# Nanobody edits against a bacterial SMI1-KNR4 protein

A tryptophan on a helix near the C-terminus marked the binding site on the target, a bacterial SMI1-KNR4 cell-wall protein. The binder was a nanobody of 118 residues. All structures and effects on binding described here were computed, and none was tested by experiment.

Target sequence: MEDVIQYILETNGPDETPPELPDEQLLARIEKEHGIQLPAGLREFLLCVGDVERGRLEPVTVTDEDRHTYLPELMEIAWDQGVPRDLIVLCEDEGDFYLVGPDGAVVLWRCIGEGGLTEDRWESVWDWARDEWLRL

Starting nanobody: QVQLVQSGGGLVQAGGSLRLSCAASVRDLRILLFGWYRQAPGKQRELVADILLGNYTHYADSGKGRFTISRDNAKNTVYLQMNRLKPEDTAVYYCHAIFYLGRIGEAWGQGTQVTVSS

Computed backbone of the complex, before any changes:
Amino acid sequence: MEDVIQYILETNGPDETPPELPDEQLLARIEKEHGIQLPAGLREFLLCVGDVERGRLEPVTVTDEDRHTYLPELMEIAWDQGVPRDLIVLCEDEGDFYLVGPDGAVVLWRCIGEGGLTEDRWESVWDWARDEWLRL
Amino acid sequence: QVQLVQSGGGLVQAGGSLRLSCAASVRDLRILLFGWYRQAPGKQRELVADILLGNYTHYADSGKGRFTISRDNAKNTVYLQMNRLKPEDTAVYYCHAIFYLGRIGEAWGQGTQVTVSS
């Protein structure tokens, strides 16, 4: 069995500063400043695990404007691709987007060809987290 | 290394109840997801229930309405309360954890036998 400390040392190179957890005040400011409305499931996700970044998929963060996961910047990219304004980016994956709708469900947007939504669907952000994000 | 130590289980008559417990060996570890799985003889292991950080729960159909998963984050412990047990619930029950410590990792418990007599 690998030692947990050894696991950390083997998977992390020179120390990168991880993102911080947001608070409700920051989320409200992001919503107001960028004209977005965070669905309740995504709001909860960011408050609970919005500082977890490593893994195959890296969900959005809100605490560092310079990260490639920064939600407001990813929203601008998604809107430029024609993503509807009421779908909020949960995670970017090689140009594709996992998006959260106002009903809390997660859908997949492909960038290939004309782009657009696929038939893929998760009933909540946490269903997506269990089935996609944390799938080892 | 992260170890999950299970307790509970045993022999019970149909209609009875059991409570399974599973504790992580490292107390300061952030566990993103706890799960309970079971495996009956000759069958594949199947999910019973899981619970995410923030207490968001999910239940497989086989135990829905009879089983309750919960967690105590201060003790890094997950519980499975099983009520109105049926002989079909007889299996080895395994706890599972996905944790974060600079990277996402995984651990499994040793398993505990649950036997429900008719």
């Amino acid at each position: 069995m690998e030692d947990v400390i050894q696991y950390i040392l083997e998977t992390n190179g020179p120390d990168e500063t991880p993102p911080e957890l947001p608070d409700e005040q920051l989320l409200a400011r992001i919503e107001k400043e960028h004209g977005i409305q965070l669905p309740a499931g995504l709001r909860e996700f960011l408050l609970c695990v919005g500082d977890v970044e490593r893994g195959r998929l890296e969900p959005v963060t809100v605490t560092d404007e310079d990260r490639h996961t920064y939600l407001p910047e990813l929203m601008e990219i998604a809107w430029d691709q024609g993503v509807p304004r009421d779908l909020i980016v949960l995670c970017e994956d090689e140009g594709d987007f996992y998006l959260v709708g106002p009903d809390g469900a997660v859908v997949l947007w492909r960038c290939i060809g004309e782009g657009g939504l696929t038939e893929d669907r998760w009933e909540s952000v946490w269903d997506w987290a269990r089935d996609e994000w944390l799938r080892l | 290394q992260v170890q999950l130590v299970q307790s509970g289980g045993g022999l019970v008559q149909a209609g009875g109840s059991l409570r399974l417990s599973c504790a992580a060996s490292v107390r300061d570890l952030r566990i993103l997801l706890f799960g309970w799985y079971r495996q009956a003889p000759g069958k594949q292991r199947e999910l019973v229930a899981d619970i995410l950080l923030g207490n968001y729960t999910h239940y497989a159909d086989s135990g829905k309405g009879r089983f309750t998963i919960s967690r105590d984050n201060a003790k890094n412990t997950v519980y499975l309360q099983m009520n109105r047990l049926k002989p079909e619930d007889t299996a080895v029950y395994y706890c599972h954890a996905i944790f974060y410590l600079g990277r996402i990792g995984e651990a499994w418990g040793q398993g505990t036998q649950v036997t429900v007599s008719s």

Residues were numbered sequentially along each chain, not by an antibody scheme. In the starting complex, the nanobody's CDR2 loop lay against target Trp126 and Arg130, while CDR1 reached target Asp51 and Leu134. CDR3 spanned the target's N-terminal helix, Val52 and C-terminal leucines. Each trial applied edits to the template, meaning the best nanobody so far, and was compared with it.

## The target's C-terminal region

Trial 1 combined Ile98→Met and Gly102→Arg in CDR3. Ile98 had rested against target Leu134 and Leu136, while Gly102 had grazed target Asn12. The variant was predicted to be a weaker binder than the template and was set aside. It had no reliable bound position, and the loss could not be assigned to either edit.

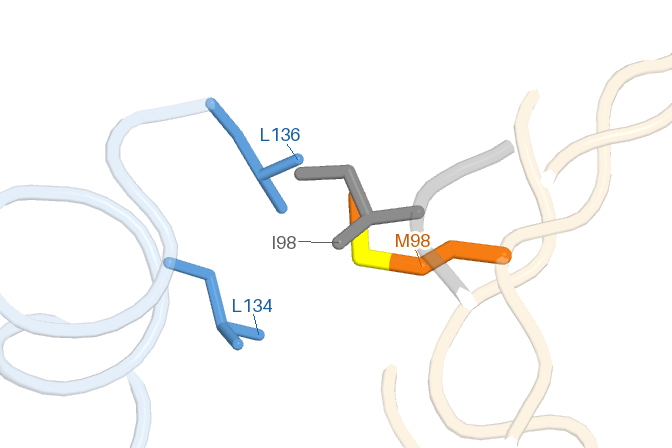
Ile98→Met beside target Leu134 and Leu136, with the old side chain in gray, the new one in orange and target residues in blue. Each close-up shows one of several predicted models, with close polar atoms joined by dashes; the text counts only contacts that most of the models share.

Trial 2 made Ile98→Phe alone, replacing the same contact with the two target leucines. The modelled interface was less stable, so Ile98 stayed. The complex was too uncertain to show new contacts, but a rigid ring may have fitted this patch less well than a compact, branched side chain.

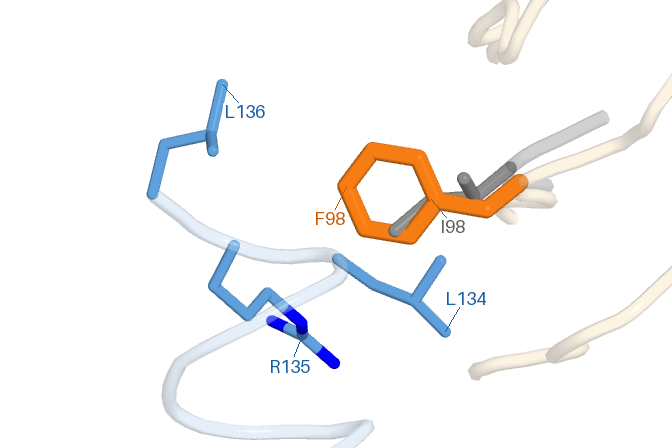
Ile98→Phe with target Leu134, Arg135 and Leu136.

Trial 3 introduced Tyr56→Asp in CDR2, where the tyrosine had leaned on target Trp126. According to the model, the edit greatly impaired recognition of the target, and it was dropped. No dependable arrangement emerged. A likely cause was the negative charge placed near target Asp127 and Glu44.

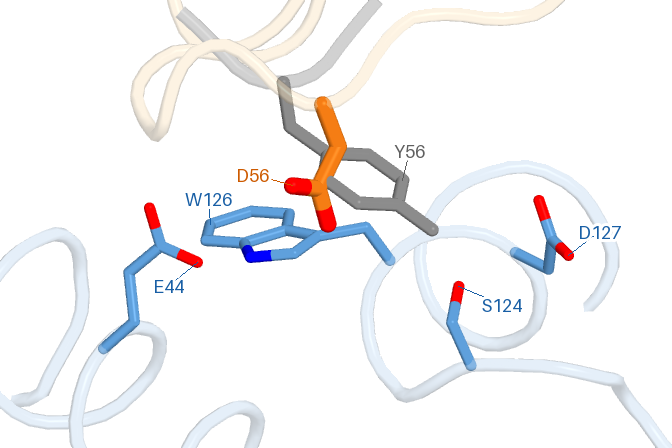
Tyr56→Asp with target Glu44, Ser124, Trp126 and Asp127.

Trial 4 made Glu106→Ile in CDR3, at a residue that had lain against target Leu136. Put simply, the nanobody was expected to stick less tightly, and Glu106 was retained. The variant could not be placed with confidence. Isoleucine would ordinarily suit a neighbouring leucine, so the known contact did not explain the result.

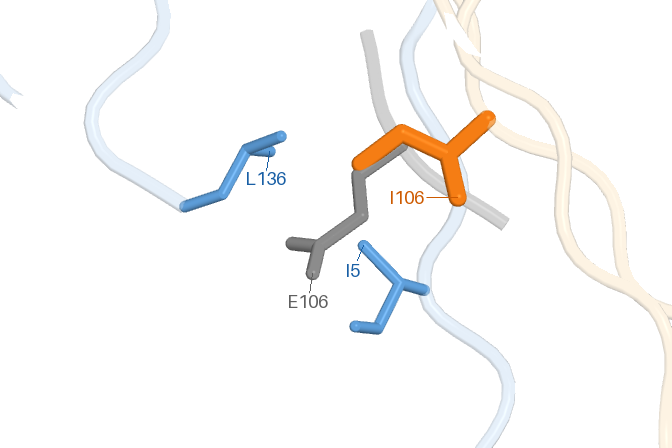
Glu106→Ile with target Ile5 and Leu136.

Trial 5 tested His58→Phe in CDR2, where the histidine had packed against target Arg130. Predicted affinity improved, and the variant became the template.

Phe58 kept the same partner, perhaps offering the arginine a better nonpolar face to lie on. Elsewhere, binder Leu33 and Leu52 gained contacts with target Leu134 and Ala129, respectively, and binder Tyr56 formed a hydrogen bond to target Asp127. CDR3 lost its contacts with target Val4 and Thr11.

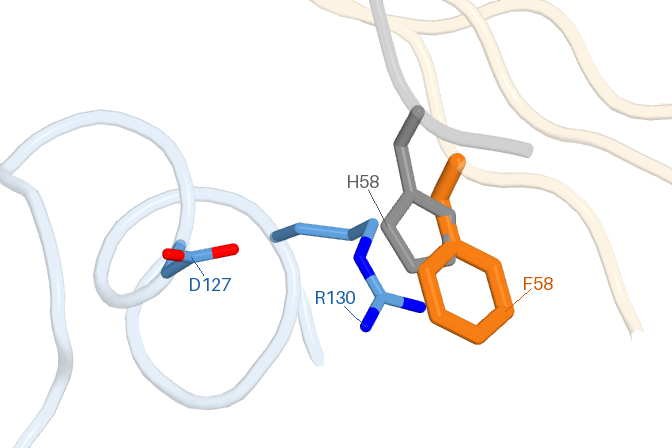
His58→Phe with target Asp127 and Arg130.

## The target's loops and the flanks of Trp126

Trial 6 paired Tyr100→Arg with Gly102→Asp in CDR3. Tyr100 had touched target Val52 and hydrogen-bonded to the backbone of target Glu53, while Gly102 had just reached target Arg54. The variant was predicted to be a far weaker binder than the template and was discarded.

Its bound position was unresolved. Arg100 may have been repelled by target Arg54, or Asp102 may have been costly to bury, but the pair did not separate these possibilities.

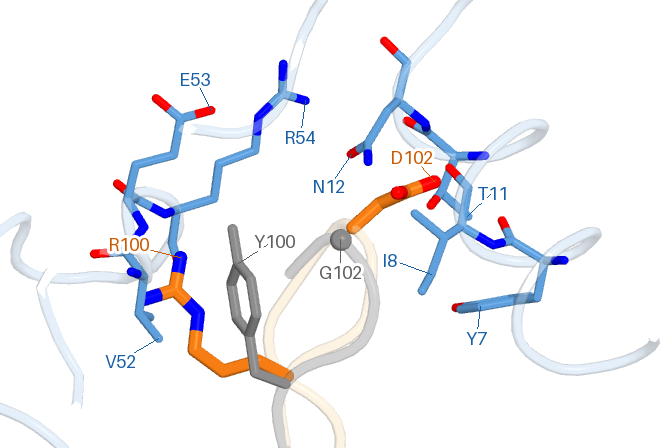
Tyr100→Arg and Gly102→Asp laid onto the template's pose, with target Asn12, Val52, Glu53 and Arg54.

Trial 7 combined Gly54→Ile in CDR2 with Gly102→Arg. Both glycines had made only marginal contact, the first with target Glu44 and Trp126 and the second with target Arg54. The computed interface was more stable, and both edits entered the template.

Ile54 settled against target Cys48 and Trp126, apparently filling a nonpolar gap. Arg102 lay along target Leu9, Pro14 and Asp15 and hydrogen-bonded to the target backbone at Leu9 and Gly13. Binder Val26 and Leu101 also reached target Ile5, and binder Tyr56 bonded to target Ser124, although the two packing contacts gained in trial 5 disappeared. Either edit could have supplied the improvement. Since Arg102 was accommodated here, Met98 became the likelier cause of the loss in trial 1, though the templates differed.

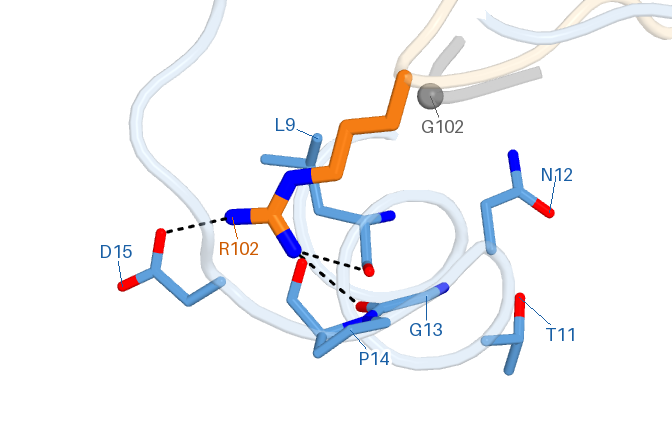
Gly102→Arg with target Leu9, Gly13, Pro14 and Asp15.

Trial 8 made Arg103→Lys and Glu106→Phe in CDR3. Arg103 had touched target Asn12, bonded to its backbone and pressed against the like-charged target Arg54. Glu106 had remained on target Leu136. The model indicated that the pair probably impaired recognition, and neither edit was kept.

Lys103 retained only the contact with target Arg54, and Phe106 still met target Leu136. Binder Val26 and Leu101 lost contacts with the target's N-terminal helix, which may have contributed. Together with trial 4, this suggested that a hydrophobic residue was a poor substitute for Glu106.

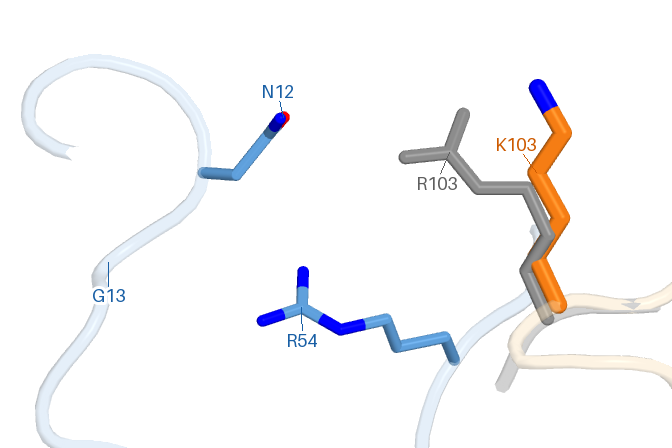
Arg103→Lys with target Asn12, Gly13 and Arg54.

Trial 9 joined Arg27→Leu in CDR1 with Tyr56→Asn. Arg27 had touched target Met1, while Tyr56 had covered target Trp126 and Asp127 and hydrogen-bonded to target Ser124 and Asp127. The nanobody was expected to stick about as tightly as before, and the template stood.

Leu27 made no lasting contact, and Asn56 formed hydrogen bonds to target Arg130 instead. Binder Ile104 gained packing on target Trp133 and Leu136, while binder Arg102 and Arg103 lost some loop contacts. These gains and losses may have cancelled.

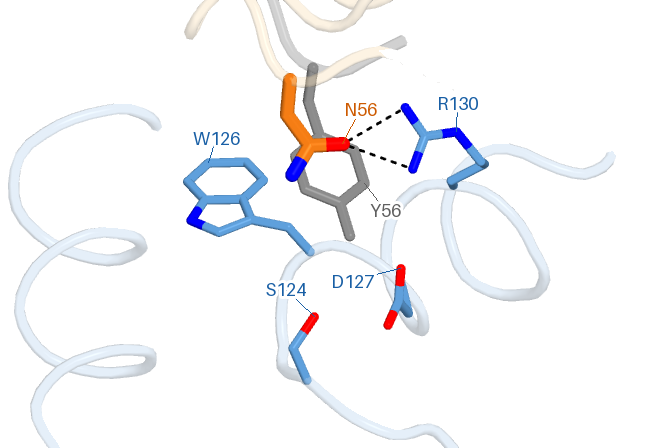
Tyr56→Asn with target Ser124, Trp126, Asp127 and Arg130.

Trial 10 tested Tyr100→Asn, replacing the residue that met target Val52 and the backbone of target Glu53. Predicted affinity was maintained, and the edit was not adopted. Asn100 still touched target Val52 but lacked the hydrogen bond, and binder Leu101 lost contacts with target Ile5, Leu9 and Asn12. Neither the ring nor its hydrogen bond appeared essential.

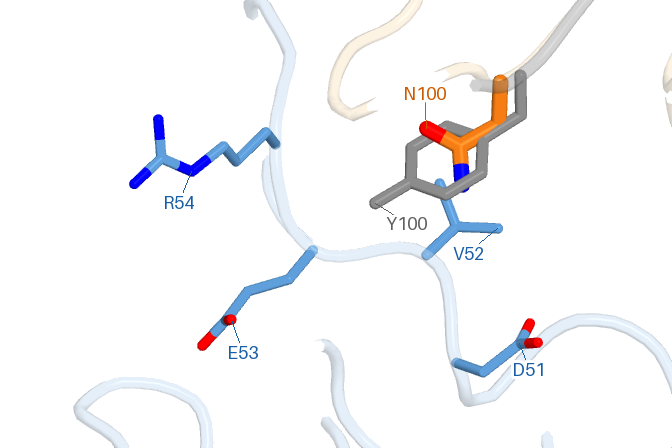
Tyr100→Asn with target Asp51, Val52, Glu53 and Arg54.

Trial 11 combined Phe58→Ile, at the contact with target Arg130, and Tyr100→Pro, at the contact with target Val52 and Glu53. Compared with the template, the variant was predicted to bind far more weakly, and it was rejected. No trustworthy complex was obtained. Isoleucine removed a flat surface from beside the target arginine, and proline may have distorted CDR3, but their shares of the loss were unknown.

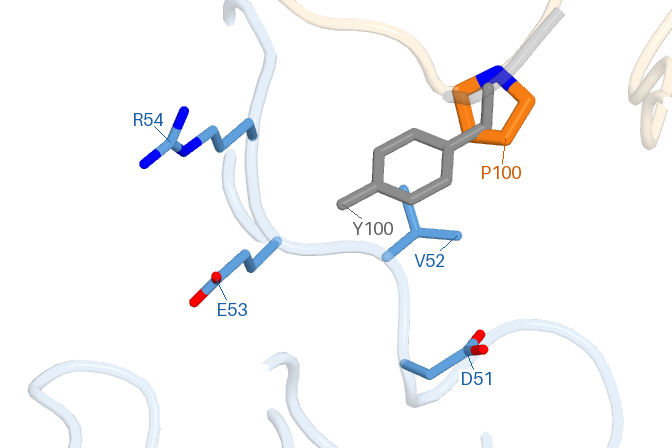
Tyr100→Pro laid onto the template's pose, with target Asp51, Val52, Glu53 and Arg54.

Trial 12 made Arg102→Thr, removing the long side chain that reached target Leu9 and Gly13 through Asp15. The modelled interface was about as stable as before, and Arg102 remained in the template.

Thr102 found other partners, packing against target Ile8 and Asn12 and hydrogen-bonding to target Thr11. Binder Leu101 shifted from target Ile5 and Ile8 to Tyr7. This region seemed able to accept either hydrogen-bond donor, with no need for a positive charge.

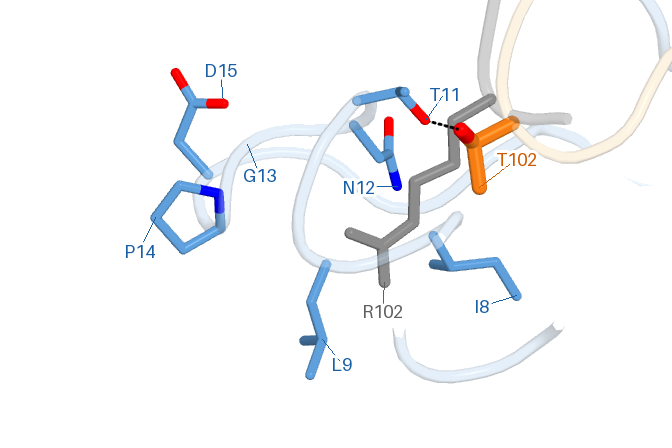
Arg102→Thr with target Ile8, Leu9 and Thr11 through Asp15.

Trial 13 paired Leu53→Ile with Tyr56→Arg in CDR2. Leu53 had rested on target Val49, and Tyr56 had engaged target Ser124, Trp126 and Asp127. In the model, the pair probably enhanced recognition, and both edits were carried forward.

Arg56 preserved the hydrogen bond to target Ser124 and the packing on target Trp126, and it added a salt bridge to target Asp127. Ile53 only brushed target Cys48, Val49 and Trp126, while binder Ile104 gained contact with target Trp133. Charge complementarity was a plausible explanation, because designs with Asp, Asn and Arg at position 56 fared far worse, about the same and better, respectively. However, no variant isolated Arg56.

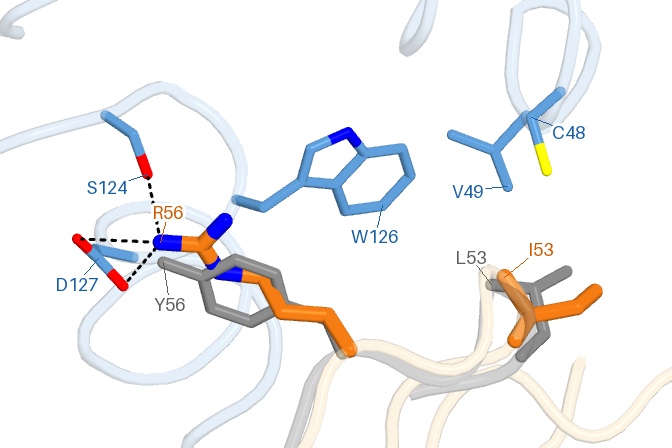
Tyr56→Arg and Leu53→Ile with target Cys48, Val49, Ser124, Trp126 and Asp127.

## The surface around target Val52 and Arg54

Trial 14 introduced Leu32→Trp in CDR1, where the leucine had sat against target Val52 and Leu134. The nanobody was expected to stick much less tightly, so Leu32 was kept. The model gave no convincing placement. The bulky indole was probably too large for the space between these target residues.

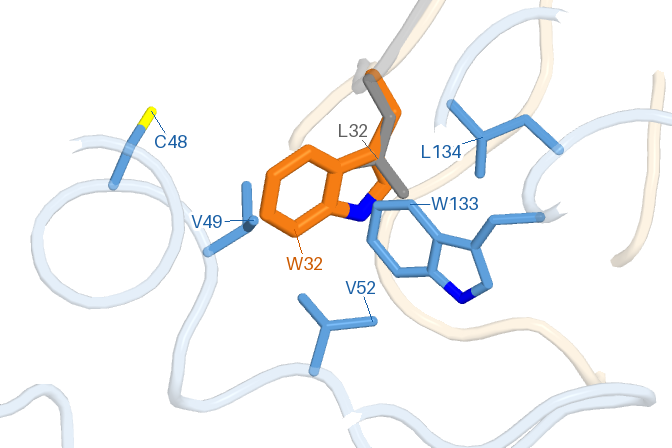
Leu32→Trp laid onto the template's pose, with target Cys48, Val49, Val52, Trp133 and Leu134.

Trial 15 tested Arg103→Thr. The arginine had touched target Asn12 and Arg54, bringing two positive charges close together. Computed affinity was essentially unchanged, and the template stayed in place. Thr103 only skimmed target Arg54 and Gly55, and contacts elsewhere with target Ile5, Ile8 and Val52 were lost. Reduced packing may have offset any relief from repulsion.

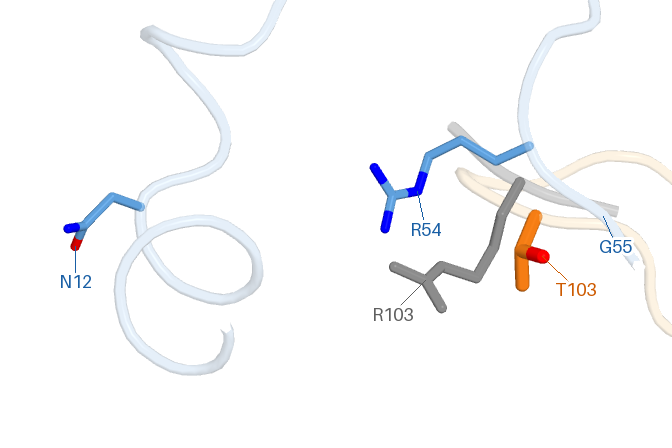
Arg103→Thr with target Asn12, Arg54 and Gly55.

Trial 16 made Ile31→Val at a CDR1 residue with no persistent target contact. The variant was predicted to be about as good a binder as the template and did not replace it. Val31 likewise stayed clear of the target, which probably explained the tolerance, although some packing on target Ile5 and Leu9 was lost elsewhere.

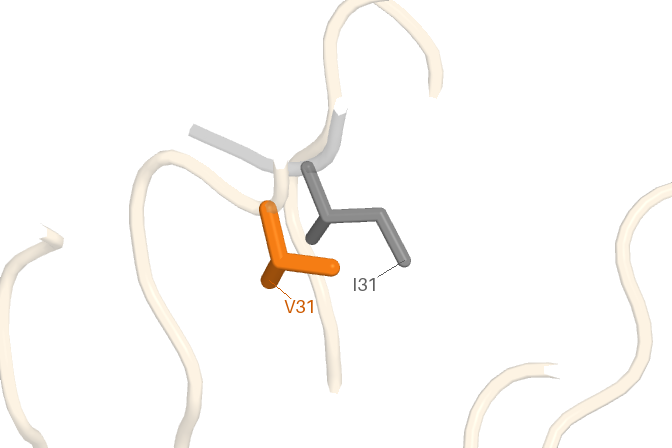
Ile31→Val, with no target residue near enough to be drawn.

Trial 17 combined Tyr100→Asn, at the contact with target Val52, and Arg103→Thr, at the contact with target Asn12 and Arg54. The predicted interface was about as stable as before, and neither edit was taken up.

Asn100 stayed on target Val52, while Thr103 lay against target Arg54 and hydrogen-bonded to its backbone. Binder Ile98 regained target Leu136, but binder Val26 and Leu101 lost contacts with the target's N-terminal helix. As in the separate trials of these edits, smaller polar residues seemed acceptable without offering an advantage.

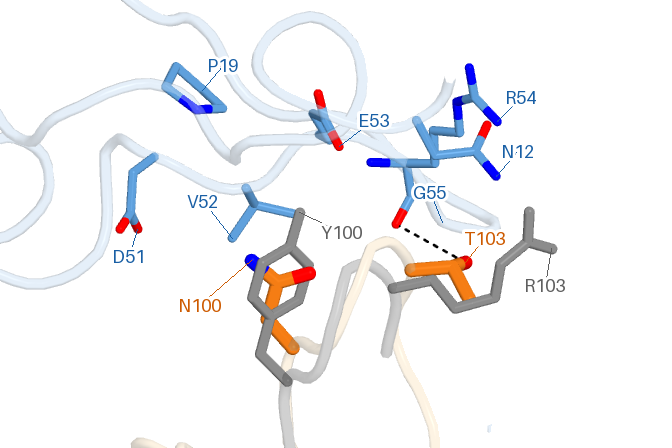
Tyr100→Asn and Arg103→Thr with target Asn12, Val52, Glu53 and Arg54.

## The whole interface

The best design came from trial 13 and carried Leu53→Ile, Gly54→Ile, Tyr56→Arg, His58→Phe and Gly102→Arg. It was predicted to bind far better than the starting nanobody, and its interface was modelled with confidence.

Final nanobody: QVQLVQSGGGLVQAGGSLRLSCAASVRDLRILLFGWYRQAPGKQRELVADILIINRTFYADSGKGRFTISRDNAKNTVYLQMNRLKPEDTAVYYCHAIFYLRRIGEAWGQGTQVTVSS

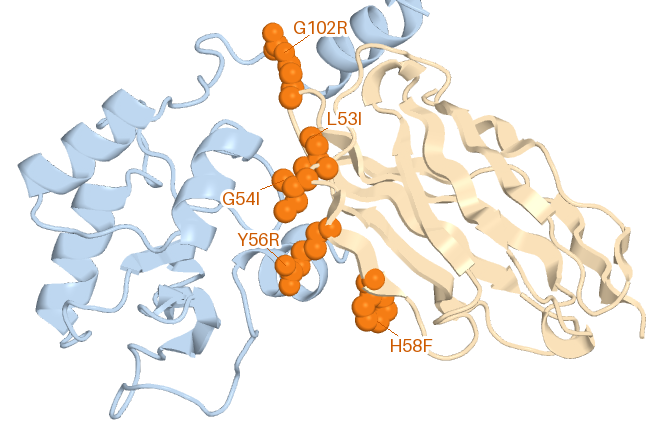
The final complex, with the target in pale blue, the binder in pale orange and side chains that differ from the start as orange spheres.

The predictions favored a CDR2 that combined nonpolar packing with matched charges. Binder Leu52 and Ile54 covered target Trp126, while binder Arg56 and Asp50 formed salt bridges with target Asp127 and Arg130, respectively. Phenylalanine at binder position 58, lying against target Arg130, was the only improvement traced to a single edit.

Elsewhere, the favored design placed aliphatic side chains on the target's hydrophobic patches. Binder Leu32, Ile98 and Ile104 shared the surface formed by target Val52, Trp133 and Leu134, and binder Val26 and Leu101 lay on the target's N-terminal helix. Binder Arg30 paired with target Asp51, although that contact was never probed by an edit. Parts of CDR3 allowed a choice of hydrogen-bonding residues: Tyr or Asn at position 100, and Arg or Thr at positions 102 and 103.

The predictions argued against a negative charge at binder position 56, large aromatic rings at 32 and 98, and hydrophobic replacements for Glu106. Binder Met98, Arg100, Pro100, Asp102, Lys103 and Ile58 also warranted caution, although each appeared only alongside a second edit.